User: The target is a TerB family tellurite resistance protein from Bacteroidales.

Target sequence: MNGKLSYSNEDDKCYGATGMAIGLMVFNGEDMLDSMNLDANPGAIMDMRDMFYFNGNPGLSAKSAWQRIKANYGLTVAMLISNVMCRSMVLDRSSVSAEMRQRIYEVVAEEGRESCGLDDDEISRIFNQEYTVLFRVFNHTGVHGIVHDFADTFKRRRIMSRLEILEALRALSTL

Starting minibinder: PKGYTKKELIIYNRQKARWIKIIFILQSDSEEGLAKIEKLVKEIMESDDTAEILAKIQAVADAFK

This is the structural model for those sequences.
Amino acid sequence: MNGKLSYSNEDDKCYGATGMAIGLMVFNGEDMLDSMNLDANPGAIMDMRDMFYFNGNPGLSAKSAWQRIKANYGLTVAMLISNVMCRSMVLDRSSVSAEMRQRIYEVVAEEGRESCGLDDDEISRIFNQEYTVLFRVFNHTGVHGIVHDFADTFKRRRIMSRLEILEALRALSTL
Amino acid sequence: PKGYTKKELIIYNRQKARWIKIIFILQSDSEEGLAKIEKLVKEIMESDDTAEILAKIQAVADAFK
Repeated sequence: MNGKLSYSNEDDKCYGATGMAIGLMVFNGEDMLDSMNLDANPGAIMDMRDMFYFNGNPGLSAKSAWQRIKANYGLTVAMLISNVMCRSMVLDRSSVSAEMRQRIYEVVAEEGRESCGLDDDEISRIFNQEYTVLFRVFNHTGVHGIVHDFADTFKRRRIMSRLEILEALRALSTL
Repeated sequence: PKGYTKKELIIYNRQKARWIKIIFILQSDSEEGLAKIEKLVKEIMESDDTAEILAKIQAVADAFK
């Protein structure tokens, strides 16, 4: 990843989006995913369902809305970590540098404080717990095979529906 | 999205703008671009005017061009 978060090429985009889809599945957020389009603007490659933005059903109580905001934040953190891990550990076959880990943390911590009202202890705990889980996932040889197969399919199809994505990632549950 | 109140649509648009900001970092290393996106997102977070929010969402989306 040459020390930067931004995408350098099509493979970087493809593996980044693949990583985000896996991160959603690892944390049981797959219901939030709508579709993937490799030819979309990089900010639009991963398209999320409306429920991702509403944090649940309309009319939720204040307590329920807060719990949903925290869960959405957790999924957002997982997706960004997974994006970077998939690009670094699977595509580039390299470790995520301490500098890159810190950069990810800074991005999500700002959003946790500004948008979610989380304190630094909560943000750090969420980030570190998810980072540990996702590191084990993306370090797994079986996951590398699933990623490469998914990436090849995604590059061929360009646009994948929710059902196509979930079917292509079904093998994750066997690991 | 249909069936949601004005207040719920404001929350929806605020979280969508936040998501767009987070993934803008994957688009570009531009510090000027990020500062512009951050300003637009803060204005969205502080607004309760649906028309203003929608116009700023479009402006955030246009920044990816």

All structures and binding outcomes here are computed predictions, not measurements.

What happens with R18H + K21R?

Reply: In the binder's first helix, Arg18 rests against target Ser115, and Lys21 grazes target Glu111. Predicted binding is much weaker than for the starting design, our baseline. No reliable pose emerges. Histidine may lack the reach and charge that suit this acidic neighborhood, but neither replacement is tested alone.

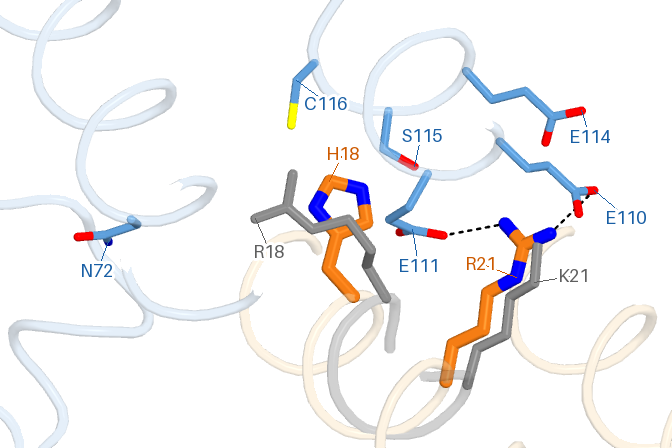
R18H + K21R near target Glu111 and Ser115, with old side chains gray, new ones orange and target residues blue. In every panel, a dashed line is a polar contact in that particular model; the description keeps to bonds found in a majority of the models.

User: What about S28R?

Reply: Binder Ser28, in a loop, only brushes target Ser6. The replacement reduces predicted binding and leaves the binder's placement uncertain. Arginine may be too bulky for this spot.

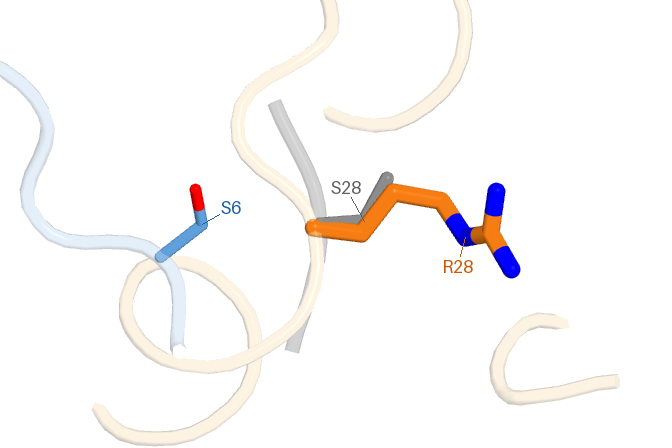
S28R beside target Ser6.

User: And E8V + F64T?

Reply: Binder Glu8, in the first helix, touches target Pro58, while Phe64, in the third, meets target Asn41 and Gly43. Predicted binding is greatly reduced. Both new residues are beta-branched and could strain their helices, though there is no dependable structure to show which matters.

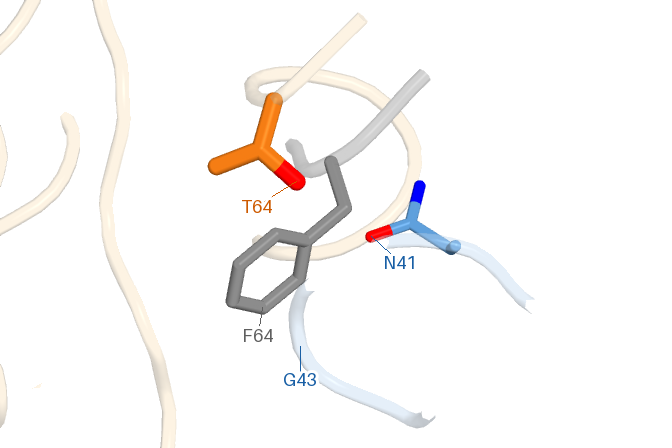
F64T laid onto the baseline pose, near target Asn41 and Gly43.

User: What does F64W do?

Reply: It replaces the same binder ring beside target Asn41 and Gly43. Predicted binding is essentially unchanged, so the baseline stays. Tryptophan lies against target Pro42 and Gly43, apparently trading one surface contact for a similar one.

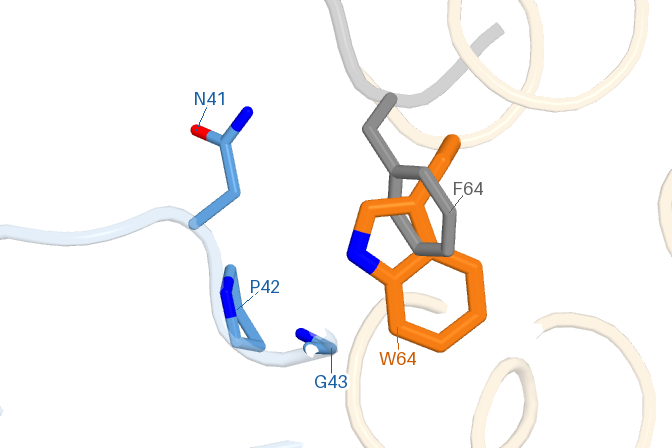
F64W with target Asn41, Pro42 and Gly43.

User: How does L9F + I23Y fare?

Reply: In the binder's first helix, Leu9 has no lasting target contact, and Ile23 touches target Gly43. Predicted binding stays about the same, and the pair is not kept. Phe9 also finds no steady partner. Tyr23 retains Gly43 and adds target Met20, while binder Pro1 loses target Asp50. A larger side chain seems tolerated at 23.

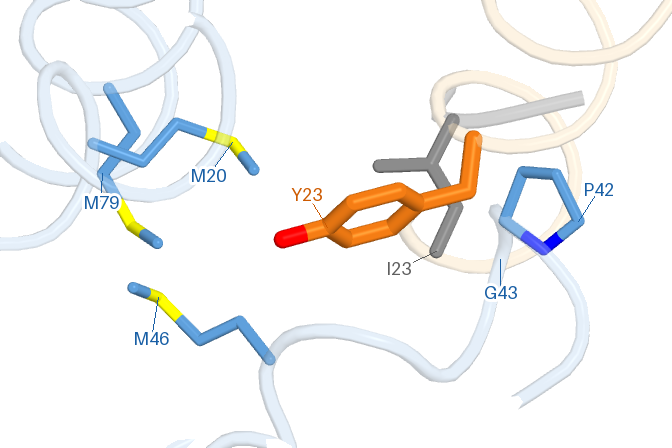
I23Y near target Met20, Gly43 and Met79.

User: What about Y4I?

Reply: Tyr4, in the binder's opening loop, leans on target Phe54. With isoleucine, predicted binding is weaker. The pose becomes unclear, perhaps because contact between the two aromatic rings helps position this end.

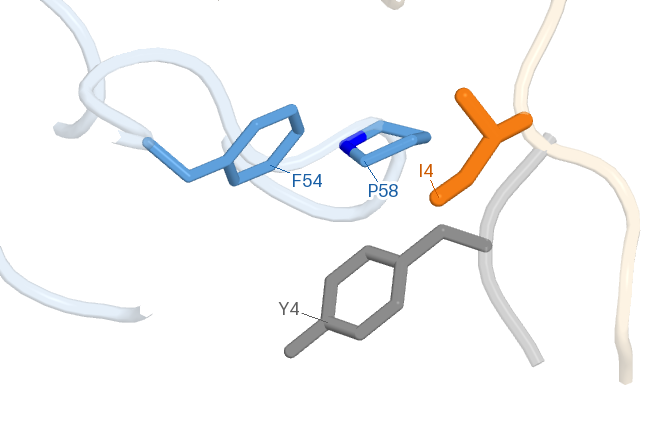
Y4I near target Phe54 and Pro58.

User: And I23T?

Reply: Binder Ile23 sits against target Gly43. This design has much weaker predicted binding and no trustworthy pose. Since tyrosine is tolerated, the position probably needs more nonpolar surface than small, polar threonine offers.

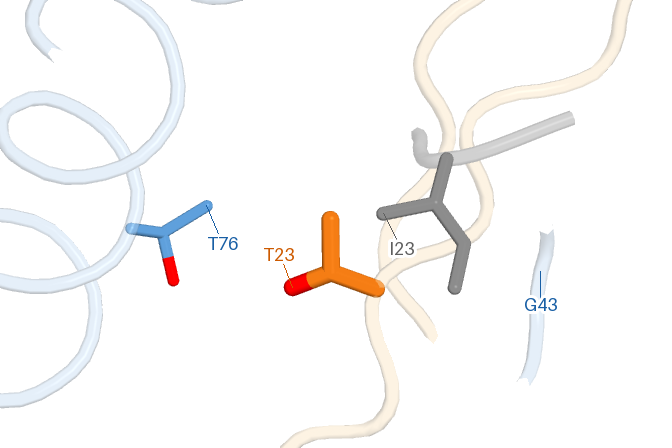
I23T laid onto the baseline pose, near target Gly43 and Thr76.

User: What comes of W19K + K21E?

Reply: Trp19, in the binder's first helix, nestles among target Met48, Phe52, Tyr53, Thr76 and Met79. Binder Lys21 skims target Glu111. Predicted binding is sharply reduced, with no settled arrangement. Lysine would put a charge in a greasy pocket, and glutamate could repel Glu111; either may contribute.

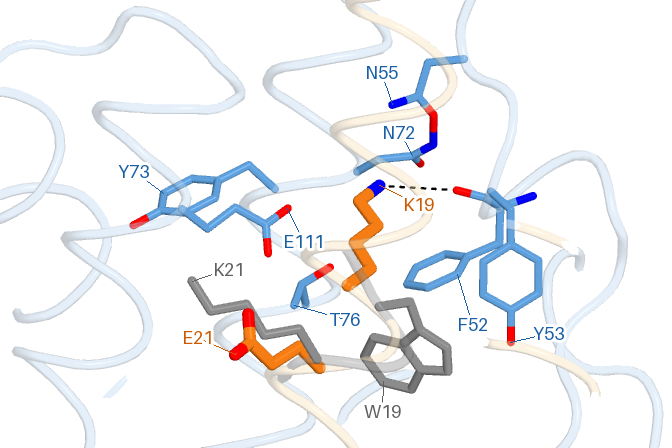
W19K + K21E with target Phe52, Tyr53, Thr76 and Glu111.

User: How about Q15E + I25T?

Reply: Along that same helix, Gln15 touches target Tyr53 and hydrogen-bonds to target Asn55, while Ile25 contacts target Leu5 and Val107. The pair weakens predicted binding. Glu15 keeps Tyr53 and meets target Asn57 but lacks the hydrogen bond, and Thr25 keeps only Val107. These losses may outweigh gains elsewhere, including a hydrogen bond from binder Tyr4 to target Asp50.

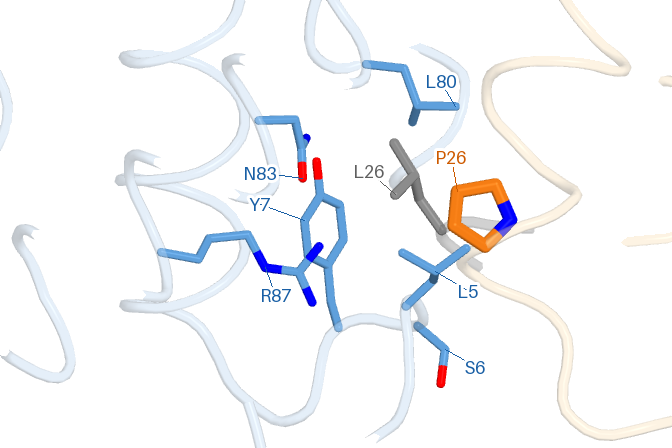
L26P laid onto the baseline pose, near target Leu5, Tyr7 and Asn83.

User: And R18K + D29E?

Reply: Binder Arg18 contacts target Ser115, and binder Asp29, in a loop, hydrogen-bonds to target Ser6. Predicted binding is far weaker, and the complex is poorly defined. Both charges are preserved, so side-chain length or shape probably matters at one or both positions.

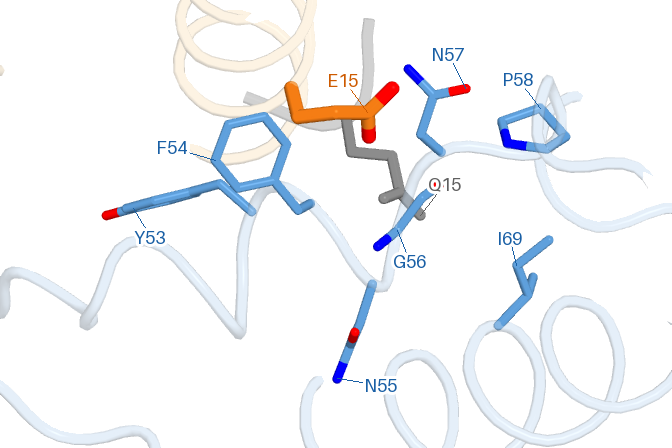
Q15E near target Tyr53, Asn55 and Asn57.



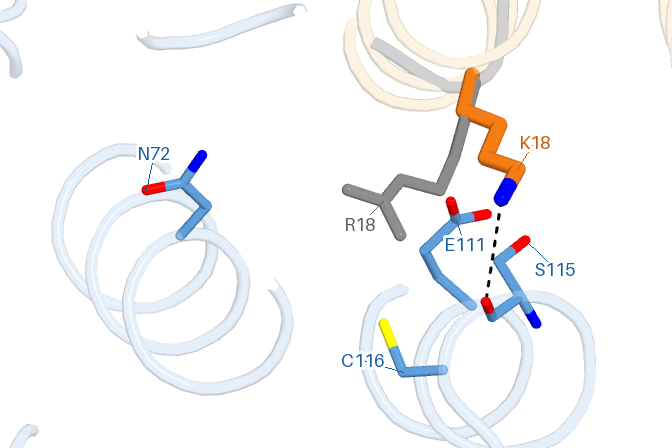
R18K near target Glu111 and Ser115.

User: What happens with K21Y + L26P?

Reply: Binder Lys21 lightly touches target Glu111. Leu26, near the first helix's end, contacts target Leu5, Tyr7 and Asn83 and shares a backbone hydrogen bond with Tyr7. Predicted binding is greatly reduced, without a credible pose. Proline cannot donate a backbone hydrogen bond and may distort the helix, although its effect is not isolated.

User: What about K21E + K65E?

Reply: Binder Lys21 and the terminal Lys65 make only glancing contact with target Glu111 and Asn41, respectively. Here predicted binding is much weaker, and the binder has no clear placement. Such faint contacts do not explain the loss; the charge reversals may bring repulsion from acidic target residues.

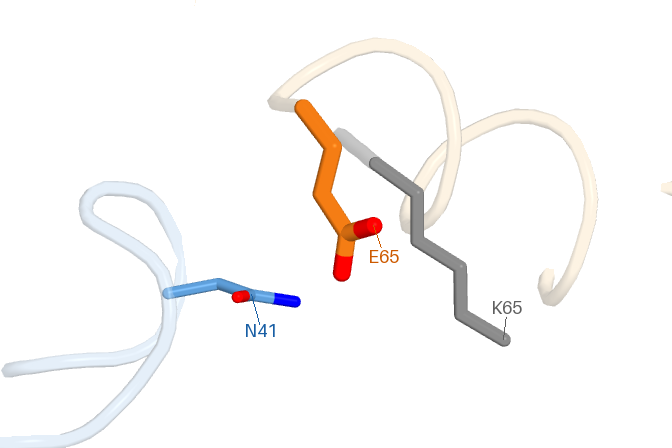
K65E beside target Asn41.

User: How does W19I do?

Reply: Binder Trp19 fills the target pocket of Met48, Phe52, Tyr53, Thr76 and Met79. Isoleucine leaves predicted binding greatly reduced, with no reliable pose. Being hydrophobic seems insufficient: a short, branched side chain probably cannot cover the pocket as a flat ring does.

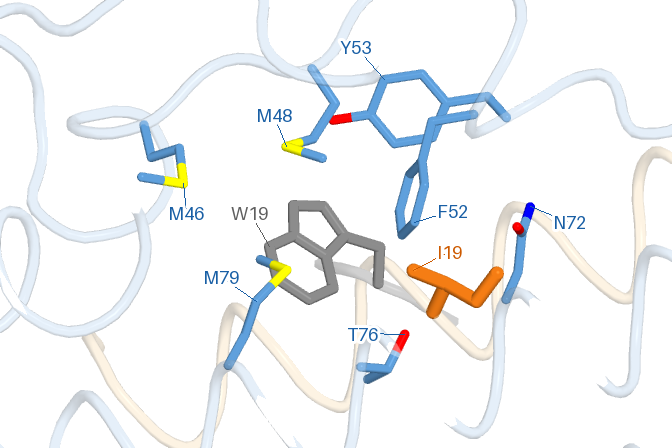
W19I among target Met48, Phe52, Tyr53 and Met79.

User: And D29S?

Reply: Binder Asp29 hydrogen-bonds to target Ser6. Predicted binding is reduced, and the new contacts are uncertain. Serine is shorter and uncharged, so it may fail to hold that bond.

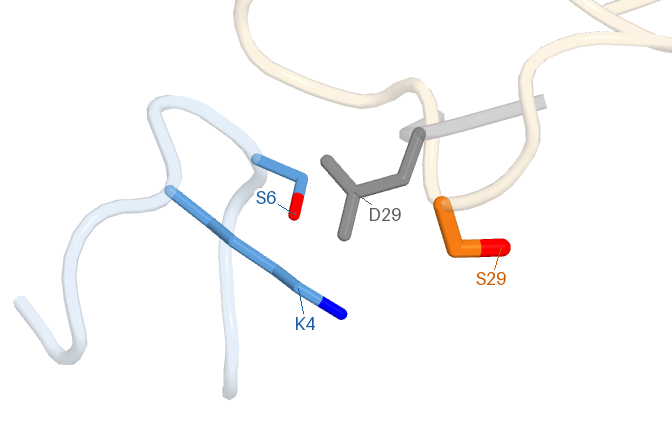
D29S near target Lys4 and Ser6.

User: What does Q27F do?

Reply: Gln27 ends the binder's first helix and touches target Pro42. Predicted binding is much stronger, and this design becomes the baseline. Phe27 settles among target Leu5, Tyr7, Leu80, Asn83 and Val84, with a backbone hydrogen bond to Tyr7. Burying a ring in this largely nonpolar patch likely provides a second anchor. Elsewhere, binder Trp19 gains target Met20, and the hydrogen bond to target Asp50 passes from binder Tyr12 to Tyr4.

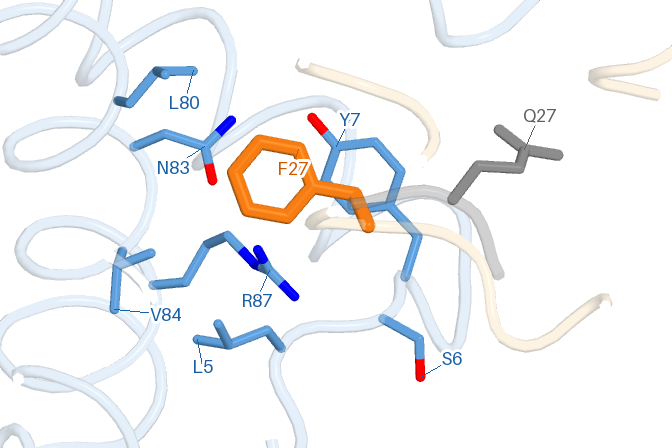
Q27F with the old binder laid onto the new pose, among target Leu5, Tyr7, Leu80, Asn83 and Val84.

User: What about W19F + F64H on that baseline?

Reply: Binder Trp19 now contacts target Met20, Phe52, Tyr53, Thr76 and Met79, and binder Phe64 rests on target Pro42 and Gly43. Predicted binding is greatly improved, so both replacements are kept. Phe19 fits against target Met48, Phe52, Tyr53 and Met79, while His64 has no persistent target contact. Binder Ile23 and Phe24 gain target Pro42, and the hydrogen bond to target Asp50 returns from binder Tyr4 to Tyr12. The smaller ring at 19 may let the helix seat better, but the credit cannot be divided between the replacements.

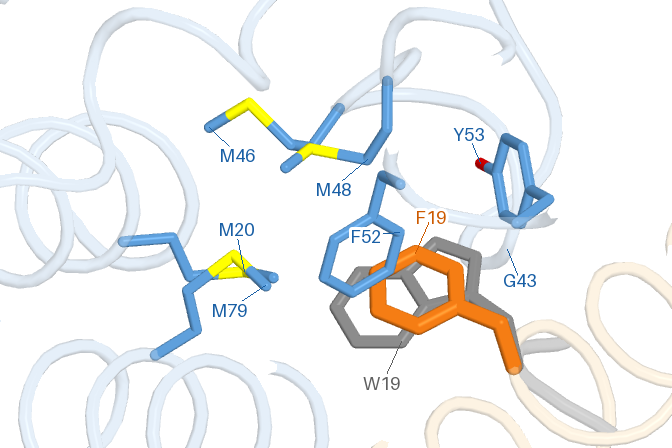
W19F among target Met48, Phe52, Tyr53 and Met79.

User: Which design is best overall?

Reply: The one carrying W19F + Q27F + F64H, with a confidently modelled interface and far stronger predicted binding than the start.

Its sequence: PKGYTKKELIIYNRQKARFIKIIFILFSDSEEGLAKIEKLVKEIMESDDTAEILAKIQAVADAHK

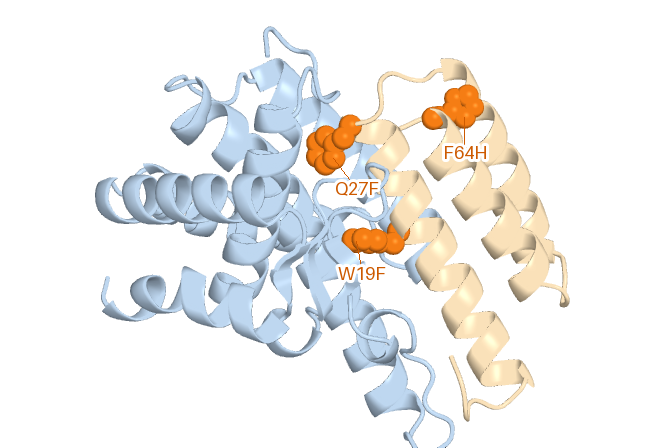
The whole final complex, target pale blue and binder pale orange, with side chains that differ from the start as orange spheres.

User: What does this target want from a binder?

Reply: The predictions favor a helix with two aromatic anchors: Phe19 against target Met48, Phe52, Tyr53 and Met79, and Phe27 against target Leu5, Tyr7, Leu80 and Val84. Between them, binder residues 22 to 26 supply nonpolar contacts, and the backbone at 26 and 27 hydrogen-bonds to target Ser6 and Tyr7.

Polar partners flank this core. Binder Tyr12 hydrogen-bonds to target Asp50, while binder Lys16 and Arg18 form salt bridges with target Asp47 and Glu111, respectively. Keeping binder Tyr4 and Asp29 is also favored.

In the binder, the predictions disfavor isoleucine at 19, threonine at 23 and arginine at 28. A charge at 19, proline at 26 and glutamate at 21 or 65 also look worth avoiding, though that evidence comes only from paired replacements.